Biochemist: The target is CD2-associated protein-like, from Clupeocephala.

Target sequence: MEVLVLLDFEATMSDELTVHVGDVVKNVSKGKEEGWLEGELRGKRGMFPSNFAKEVPVYLIGDSNREPRSMRKCKFPL

Starting minibinder: MDEEKEELLEEIYKDFMANVKNQLQRMKKRGINLSKEELKKIFKKQFEKNLKTLGLDDFDEEKFEKQIDEILEKQ

Predicted structure:
Amino acid sequence: MEVLVLLDFEATMSDELTVHVGDVVKNVSKGKEEGWLEGELRGKRGMFPSNFAKEVPVYLIGDSNREPRSMRKCKFPL
Amino acid sequence: MDEEKEELLEEIYKDFMANVKNQLQRMKKRGINLSKEELKKIFKKQFEKNLKTLGLDDFDEEKFEKQIDEILEKQ
Repeated sequence: MEVLVLLDFEATMSDELTVHVGDVVKNVSKGKEEGWLEGELRGKRGMFPSNFAKEVPVYLIGDSNREPRSMRKCKFPL
Repeated sequence: MDEEKEELLEEIYKDFMANVKNQLQRMKKRGINLSKEELKKIFKKQFEKNLKTLGLDDFDEEKFEKQIDEILEKQ
């Protein structure tokens, strides 16, 4: 499972993963604690907030909910 | 203020505060005890960064601190 990060999170503990808007986190699974996911980004694995990211649909690559405005109107991947 | 902007800010606010609660739970579990003022500083910095990335550079600081205080009181 992969997720698209929609809000920045900076790790506060050694087992947390720093993520930025637009990052796609790979090999995502439910984290060990409520409200967290665990995944891999740029060779690091850690926990990040589940409600700061959205699951990438299997048919959705390159579609972004924020860019561009004309693509938002279409509401589907290119 | 633009209604769409206001709605976006409210959604960000809701998601942010839910995660604040989760971060505090992790801190408790690990025996990390920071003062209320240190926690507010950390979370305020996080929130400002989130808004800046999304092109929102202003927020009601009193509302923010009040909600953080409410969360910390329940912890």

Structural biologist: All structures and binding effects discussed here are predicted rather than measured.

Biochemist: The first candidate changes binder Thr53 to Lys and Leu54 to Tyr, in helix 2. What happens?

Structural biologist: Thr53 hydrogen-bonds to target Asp8 and touches Val21; Leu54 only grazes Leu6, Leu7 and Val21. The candidate is a better predicted binder and becomes the incumbent. Lys53 forms a salt bridge with target Asp8, while Tyr54 hydrogen-bonds to Leu6's backbone and meets Phe76 and Pro77. Either edit could be responsible.

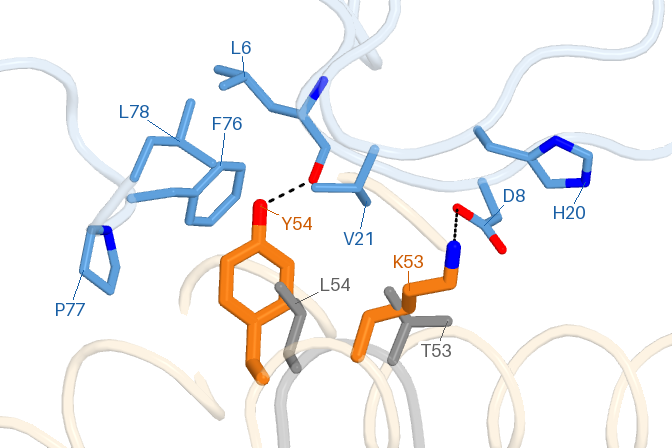
Thr53 to Lys and Leu54 to Tyr (old gray, new orange), with target Leu6, Asp8, Phe76 and Pro77 in blue. The close-ups each come from a single predicted structure, whose polar contacts are dashed; some don't hold up in repeat predictions, and the text doesn't count them.

Biochemist: And Gln46 to Met, on the same helix?

Structural biologist: Gln46 brushes target Glu10 and Thr12. The edit is predicted to boost binding and stays. Methionine lies against target Asp8, Phe9 and Glu10, its flexible, nonpolar chain probably fitting more snugly.

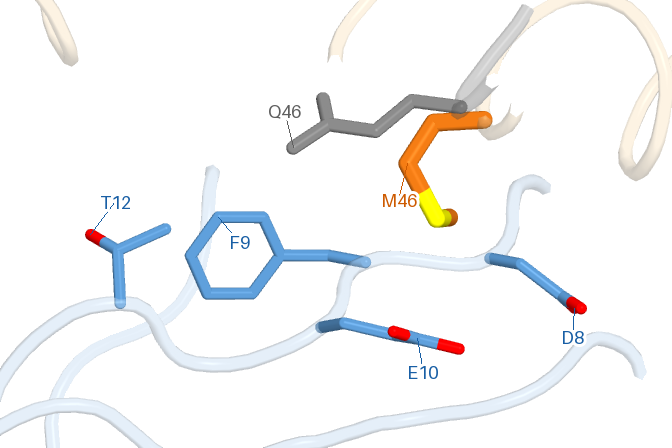
Gln46 to Met, with target Asp8, Phe9 and Glu10.

Biochemist: What about Asn19 to Gly, in helix 1?

Structural biologist: Asn19 rests against target Pro49 and Phe52. This is a poorer predicted binder. Glycine hardly reaches them and may also loosen the helix.

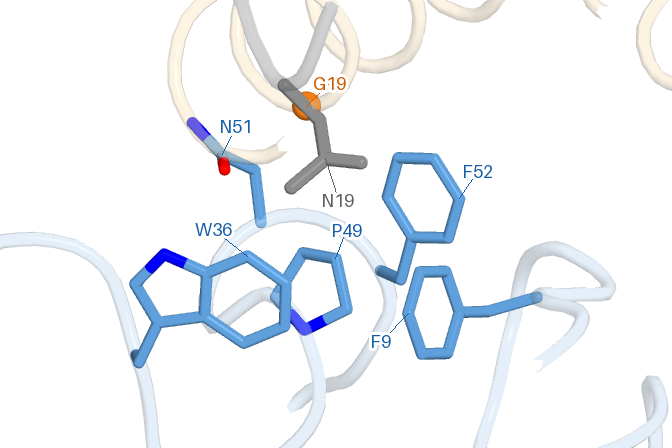
Asn19 to Gly, with target Pro49 and Phe52.

Biochemist: Asn19 to Ile, Met46 to Tyr and Tyr54 to Phe together?

Structural biologist: The originals contact target Pro49 and Phe52, Asp8 through Glu10, and Leu6 and the Phe76 tail, respectively. Predicted binding diminishes sharply. No reliable complex emerges, so I cannot apportion blame.

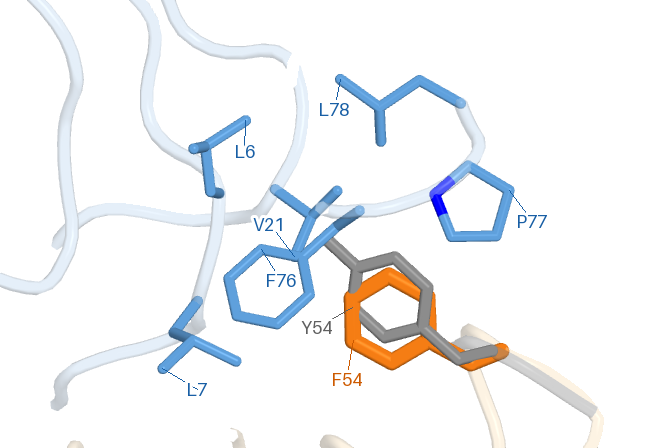
Tyr54 to Phe, overlaid on the earlier pose, with target Leu6 and Phe76.

Biochemist: How about Gln23 to Glu, Met46 to Gln and Tyr54 to Leu?

Structural biologist: Gln23, in helix 1, touches target Phe9 and Trp36; the other edits reverse earlier changes. The candidate is a far poorer predicted binder, with no dependable placement. Lost packing or a charge beside aromatic rings could contribute.

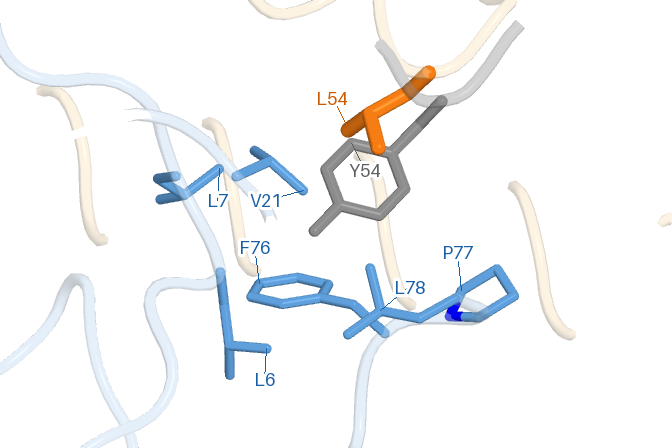
Tyr54 to Leu, overlaid on the earlier pose, with target Leu6 and Pro77.

Biochemist: Leu8 to Ile and Glu11 to Tyr, early in helix 1?

Structural biologist: Both originals touch target Phe76, and Leu8 also meets Pro77. The pair is predicted to diminish binding greatly. The complex is too uncertain for contacts to explain why.

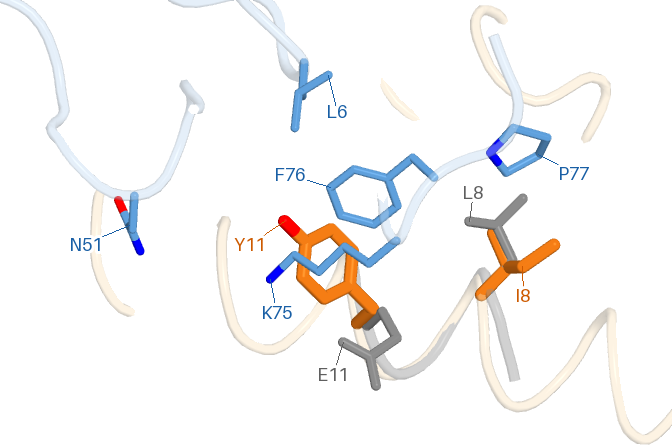
Leu8 to Ile and Glu11 to Tyr, overlaid on the earlier pose, with target Phe76 and Pro77.

Biochemist: What does Lys53 to Tyr do?

Structural biologist: Lys53 pairs with target Asp8 and touches Val21. Tyrosine makes a poorer predicted binder. It keeps both neighbors but trades the salt bridge for a hydrogen bond, and binder Met46 loses Asp8. Positive charge seems useful here.

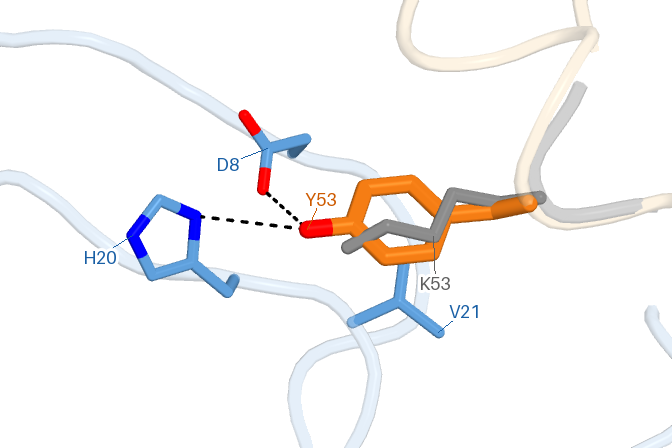
Lys53 to Tyr, with target Asp8 and Val21.

Biochemist: And Ile32 to Val, in the binder's loop?

Structural biologist: Ile32 leans on target Met13. Predicted binding is about unchanged, so the incumbent stays. The shorter valine scarcely reaches Met13, suggesting this contact matters little.

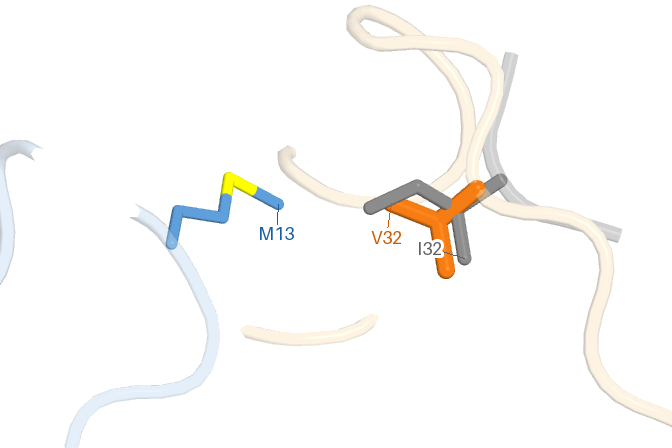
Ile32 to Val, with target Met13.

Biochemist: Lys29 to Leu with Tyr54 to Phe?

Structural biologist: Lys29, in helix 1, skims target Glu33; Tyr54 holds Leu6 and the tail. This is a far poorer predicted binder. Leu29 remains marginal, while Phe54 loses those contacts and touches target Leu7 instead. I suspect the missing hydroxyl, though that edit isn't isolated.

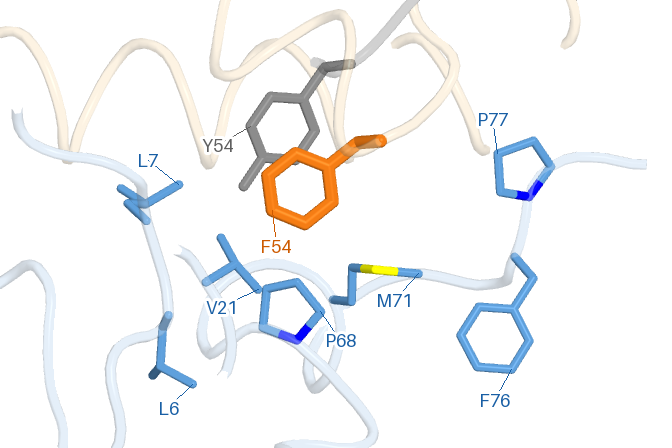
Tyr54 to Phe, with target Leu6, Leu7 and Phe76.

Biochemist: Lys49 to His, in helix 2?

Structural biologist: Lys49 makes a salt bridge with target Glu10. The edit is predicted to diminish binding severely, leaving no trustworthy arrangement. Histidine, shorter and mostly neutral, probably cannot replace that charge.

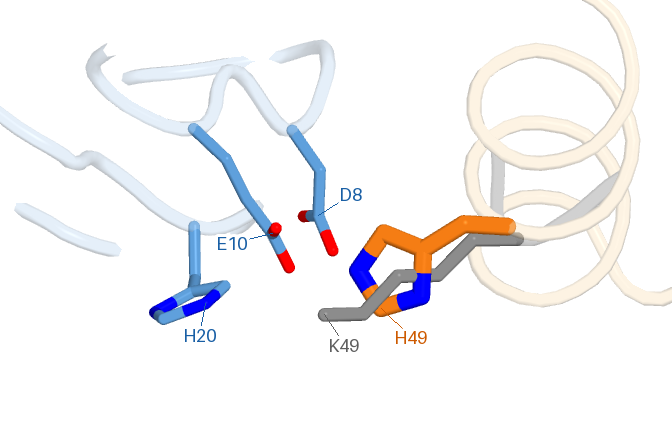
Lys49 to His, overlaid on the earlier pose, with target Asp8 and Glu10.

Biochemist: What of Arg30 to Phe, Met46 to Pro and Tyr54 to Asn?

Structural biologist: Arg30, in helix 1, pairs with target Asp15 and touches Met13; the others cover the Phe9 and Leu6 regions. The result is a much poorer predicted binder whose position is unresolved. Proline may disrupt helix 2, but any of these edits could hurt.

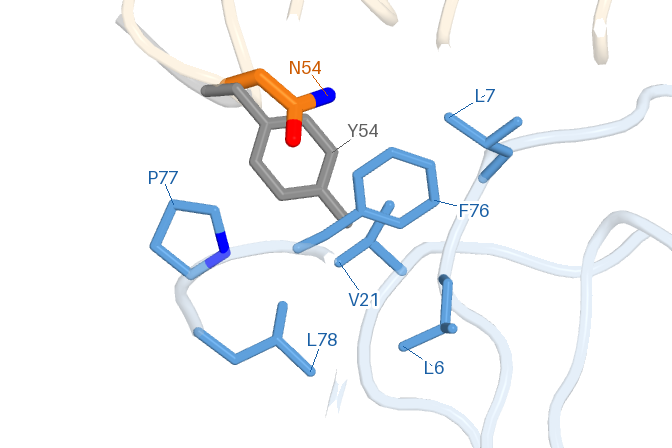
Tyr54 to Asn, overlaid on the earlier pose, with target Leu6 and Phe76.

Biochemist: Binder Asp15 to Ile, with Asp58 to Glu?

Structural biologist: Binder Asp15, in helix 1, has a salt bridge to target Lys75 and a backbone hydrogen bond to Asn51; Asp58, in a loop, has no lasting contact. The pair is predicted to boost binding and joins the incumbent. Ile15 keeps the hydrogen bond and nestles among target Leu7, Asn51, Phe52 and Phe76. Glu58 stays unengaged, so hydrophobic packing is a plausible, unisolated cause.

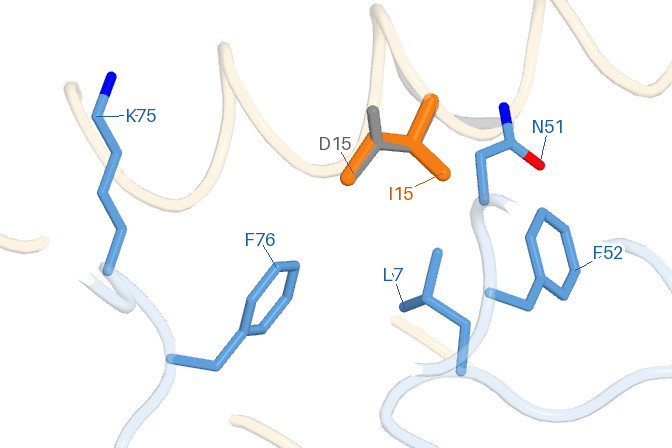
Asp15 to Ile, with target Leu7, Asn51, Phe52 and Phe76.

Biochemist: Nearby, Ile12 to Glu and Phe16 to Trp?

Structural biologist: Ile12 sits against target Leu7 and Phe76; Phe16 just brushes Phe52. Predicted binding diminishes steeply, with no credible docking. Burying a charge may be costly, as may the larger ring.

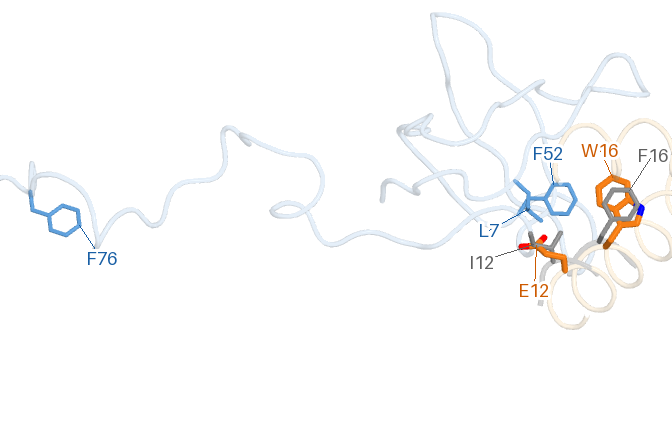
Ile12 to Glu and Phe16 to Trp, with target Leu7, Phe52 and Phe76.

Biochemist: Arg26 to Tyr and Met27 to Pro, further along helix 1?

Structural biologist: Arg26 pairs with target Asp15, Glu16 and Glu33 and touches Met13, Trp36 and Met47; Met27 meets Thr12 and Met13. This is a far poorer predicted binder. Neither replacement holds a contact, and neighboring interactions shift. Lost charge and a distorted helix are both plausible causes.

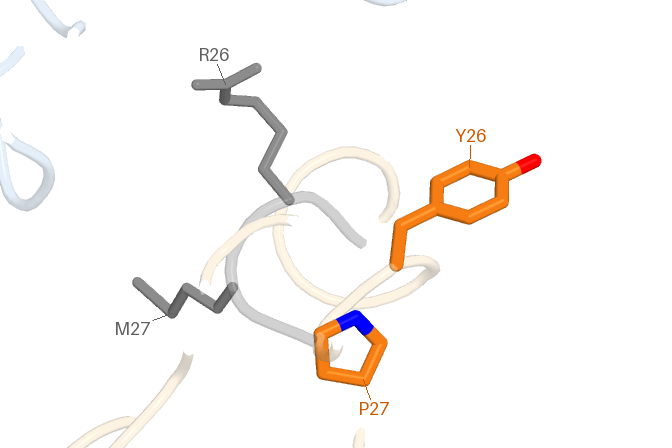
Arg26 to Tyr and Met27 to Pro, with the old binder overlaid on the new pose.

Biochemist: How does Asn19 to Gly fare on this incumbent?

Structural biologist: Asn19 still touches target Pro49 and Phe52. Again the edit is predicted to diminish binding. Glycine merely grazes target Asn51 and Phe52, suggesting a side chain is useful here.

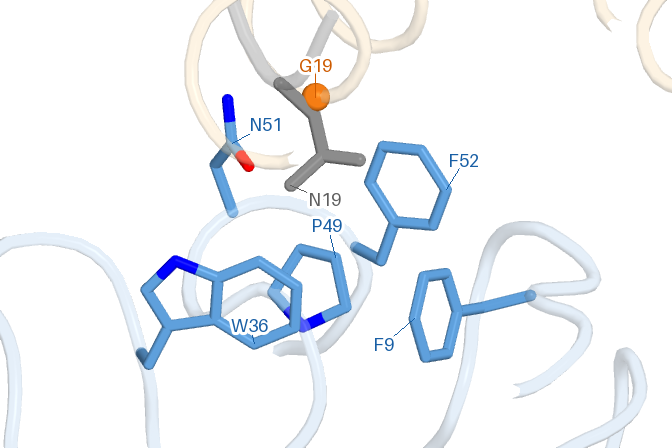
Asn19 to Gly, with target Pro49, Asn51 and Phe52.

Biochemist: And Ile15 to Tyr?

Structural biologist: Ile15 contacts target Leu7, Asn51, Phe52 and Phe76. The candidate is a poorer predicted binder. Tyrosine retains Asn51 and Phe76 but loses Leu7 and Phe52, perhaps because its ring fits less well.

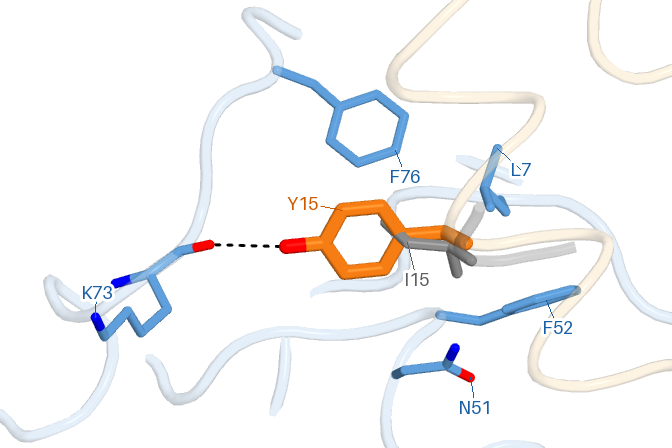
Ile15 to Tyr, with target Leu7, Asn51, Phe52 and Phe76.

Biochemist: Glu11 to Lys, Met27 to Gln and Arg30 to Gln?

Structural biologist: Glu11 pairs with target Lys75 and Arg30 with target Asp15; Met27 touches Thr12 and Met13. Predicted binding holds roughly level, and the incumbent stays. Both salt bridges go, both glutamines touch Met13, and helix 1 trades target Phe76 for Leu78, whose backbone hydrogen-bonds to Lys11. Gains may offset losses.

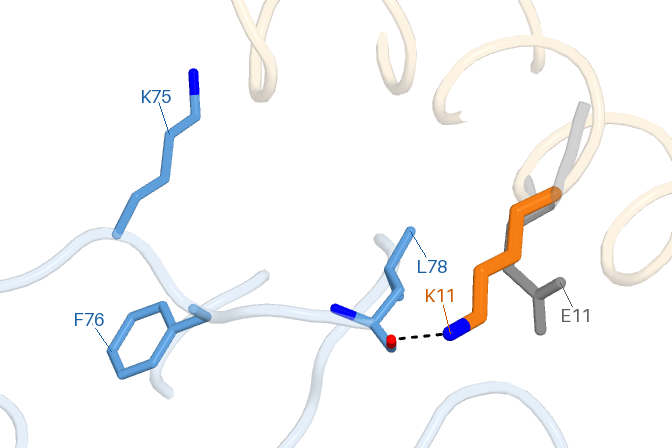
Glu11 to Lys, with target Lys75, Phe76 and Leu78.

Biochemist: What about Arg26 to Lys, Arg30 to His and Lys49 to Arg?

Structural biologist: Arg26 pairs with target Asp15, Glu16 and Glu33, and Arg30 shares that Asp15; Lys49 now only skims Asp8. This is a better predicted binder and becomes the incumbent. Lys26 keeps the packing and the Asp15 and Glu16 bridges, His30 touches only target Met13, and Arg49 restores the Glu10 bridge. Arginine's reach may help, though the edits aren't separated.

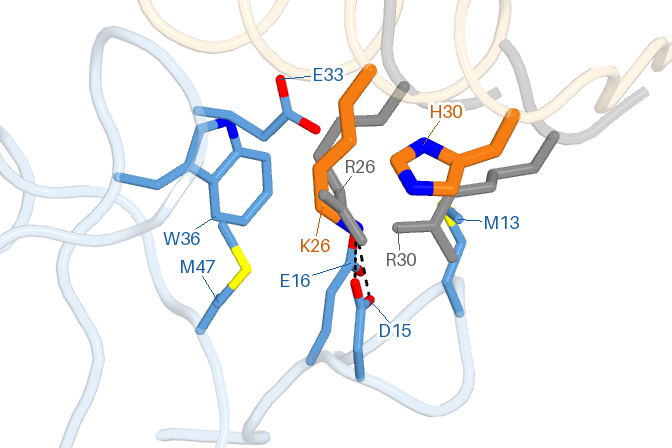
Arg26 to Lys and Arg30 to His, with target Met13, Asp15, Glu16 and Trp36.

Biochemist: Which design comes out best overall?

Structural biologist: That one, a far better predicted binder than the start, with a confidently modelled interface. It carries Ile15, Lys26, His30, Met46, Arg49, Lys53, Tyr54 and Glu58.

Final sequence: MDEEKEELLEEIYKIFMANVKNQLQKMKKHGINLSKEELKKIFKKMFERNLKKYGLDEFDEEKFEKQIDEILEKQ

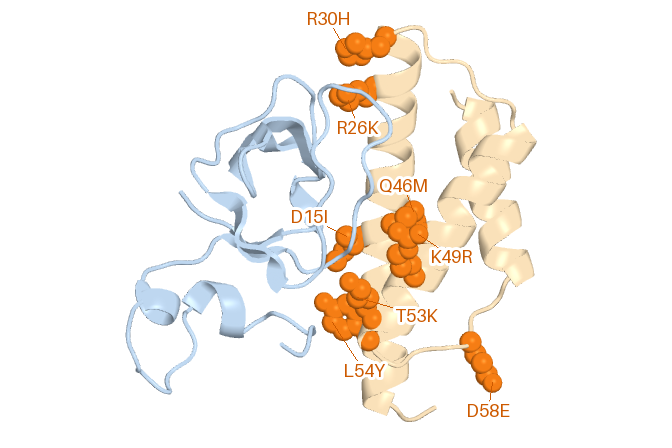
The final complex, target pale blue and binder pale orange, with changed side chains as orange spheres.

Biochemist: So what does this target want from a binder?

Structural biologist: The predictions favor positive side chains facing its acidic loops: binder Lys26 at target Asp15 and Glu16, Arg49 at Glu10, and Lys53 at Asp8. They also favor nonpolar packing, with binder Leu8, Ile12 and Ile15 around target Phe76, and Met46 beside Phe9. Binder Asn19 covers target Pro49 and Phe52, while Tyr54 offers both a ring for the tail and a hydroxyl for Leu6's backbone. Binder positions 30 and 32 look more tolerant.

They disfavor glycine at binder position 19, histidine at 49, and tyrosine at 15 or 53. Replacing Tyr54, putting a charge at 12 or introducing helical prolines also looks risky, although those edits only appear in combinations.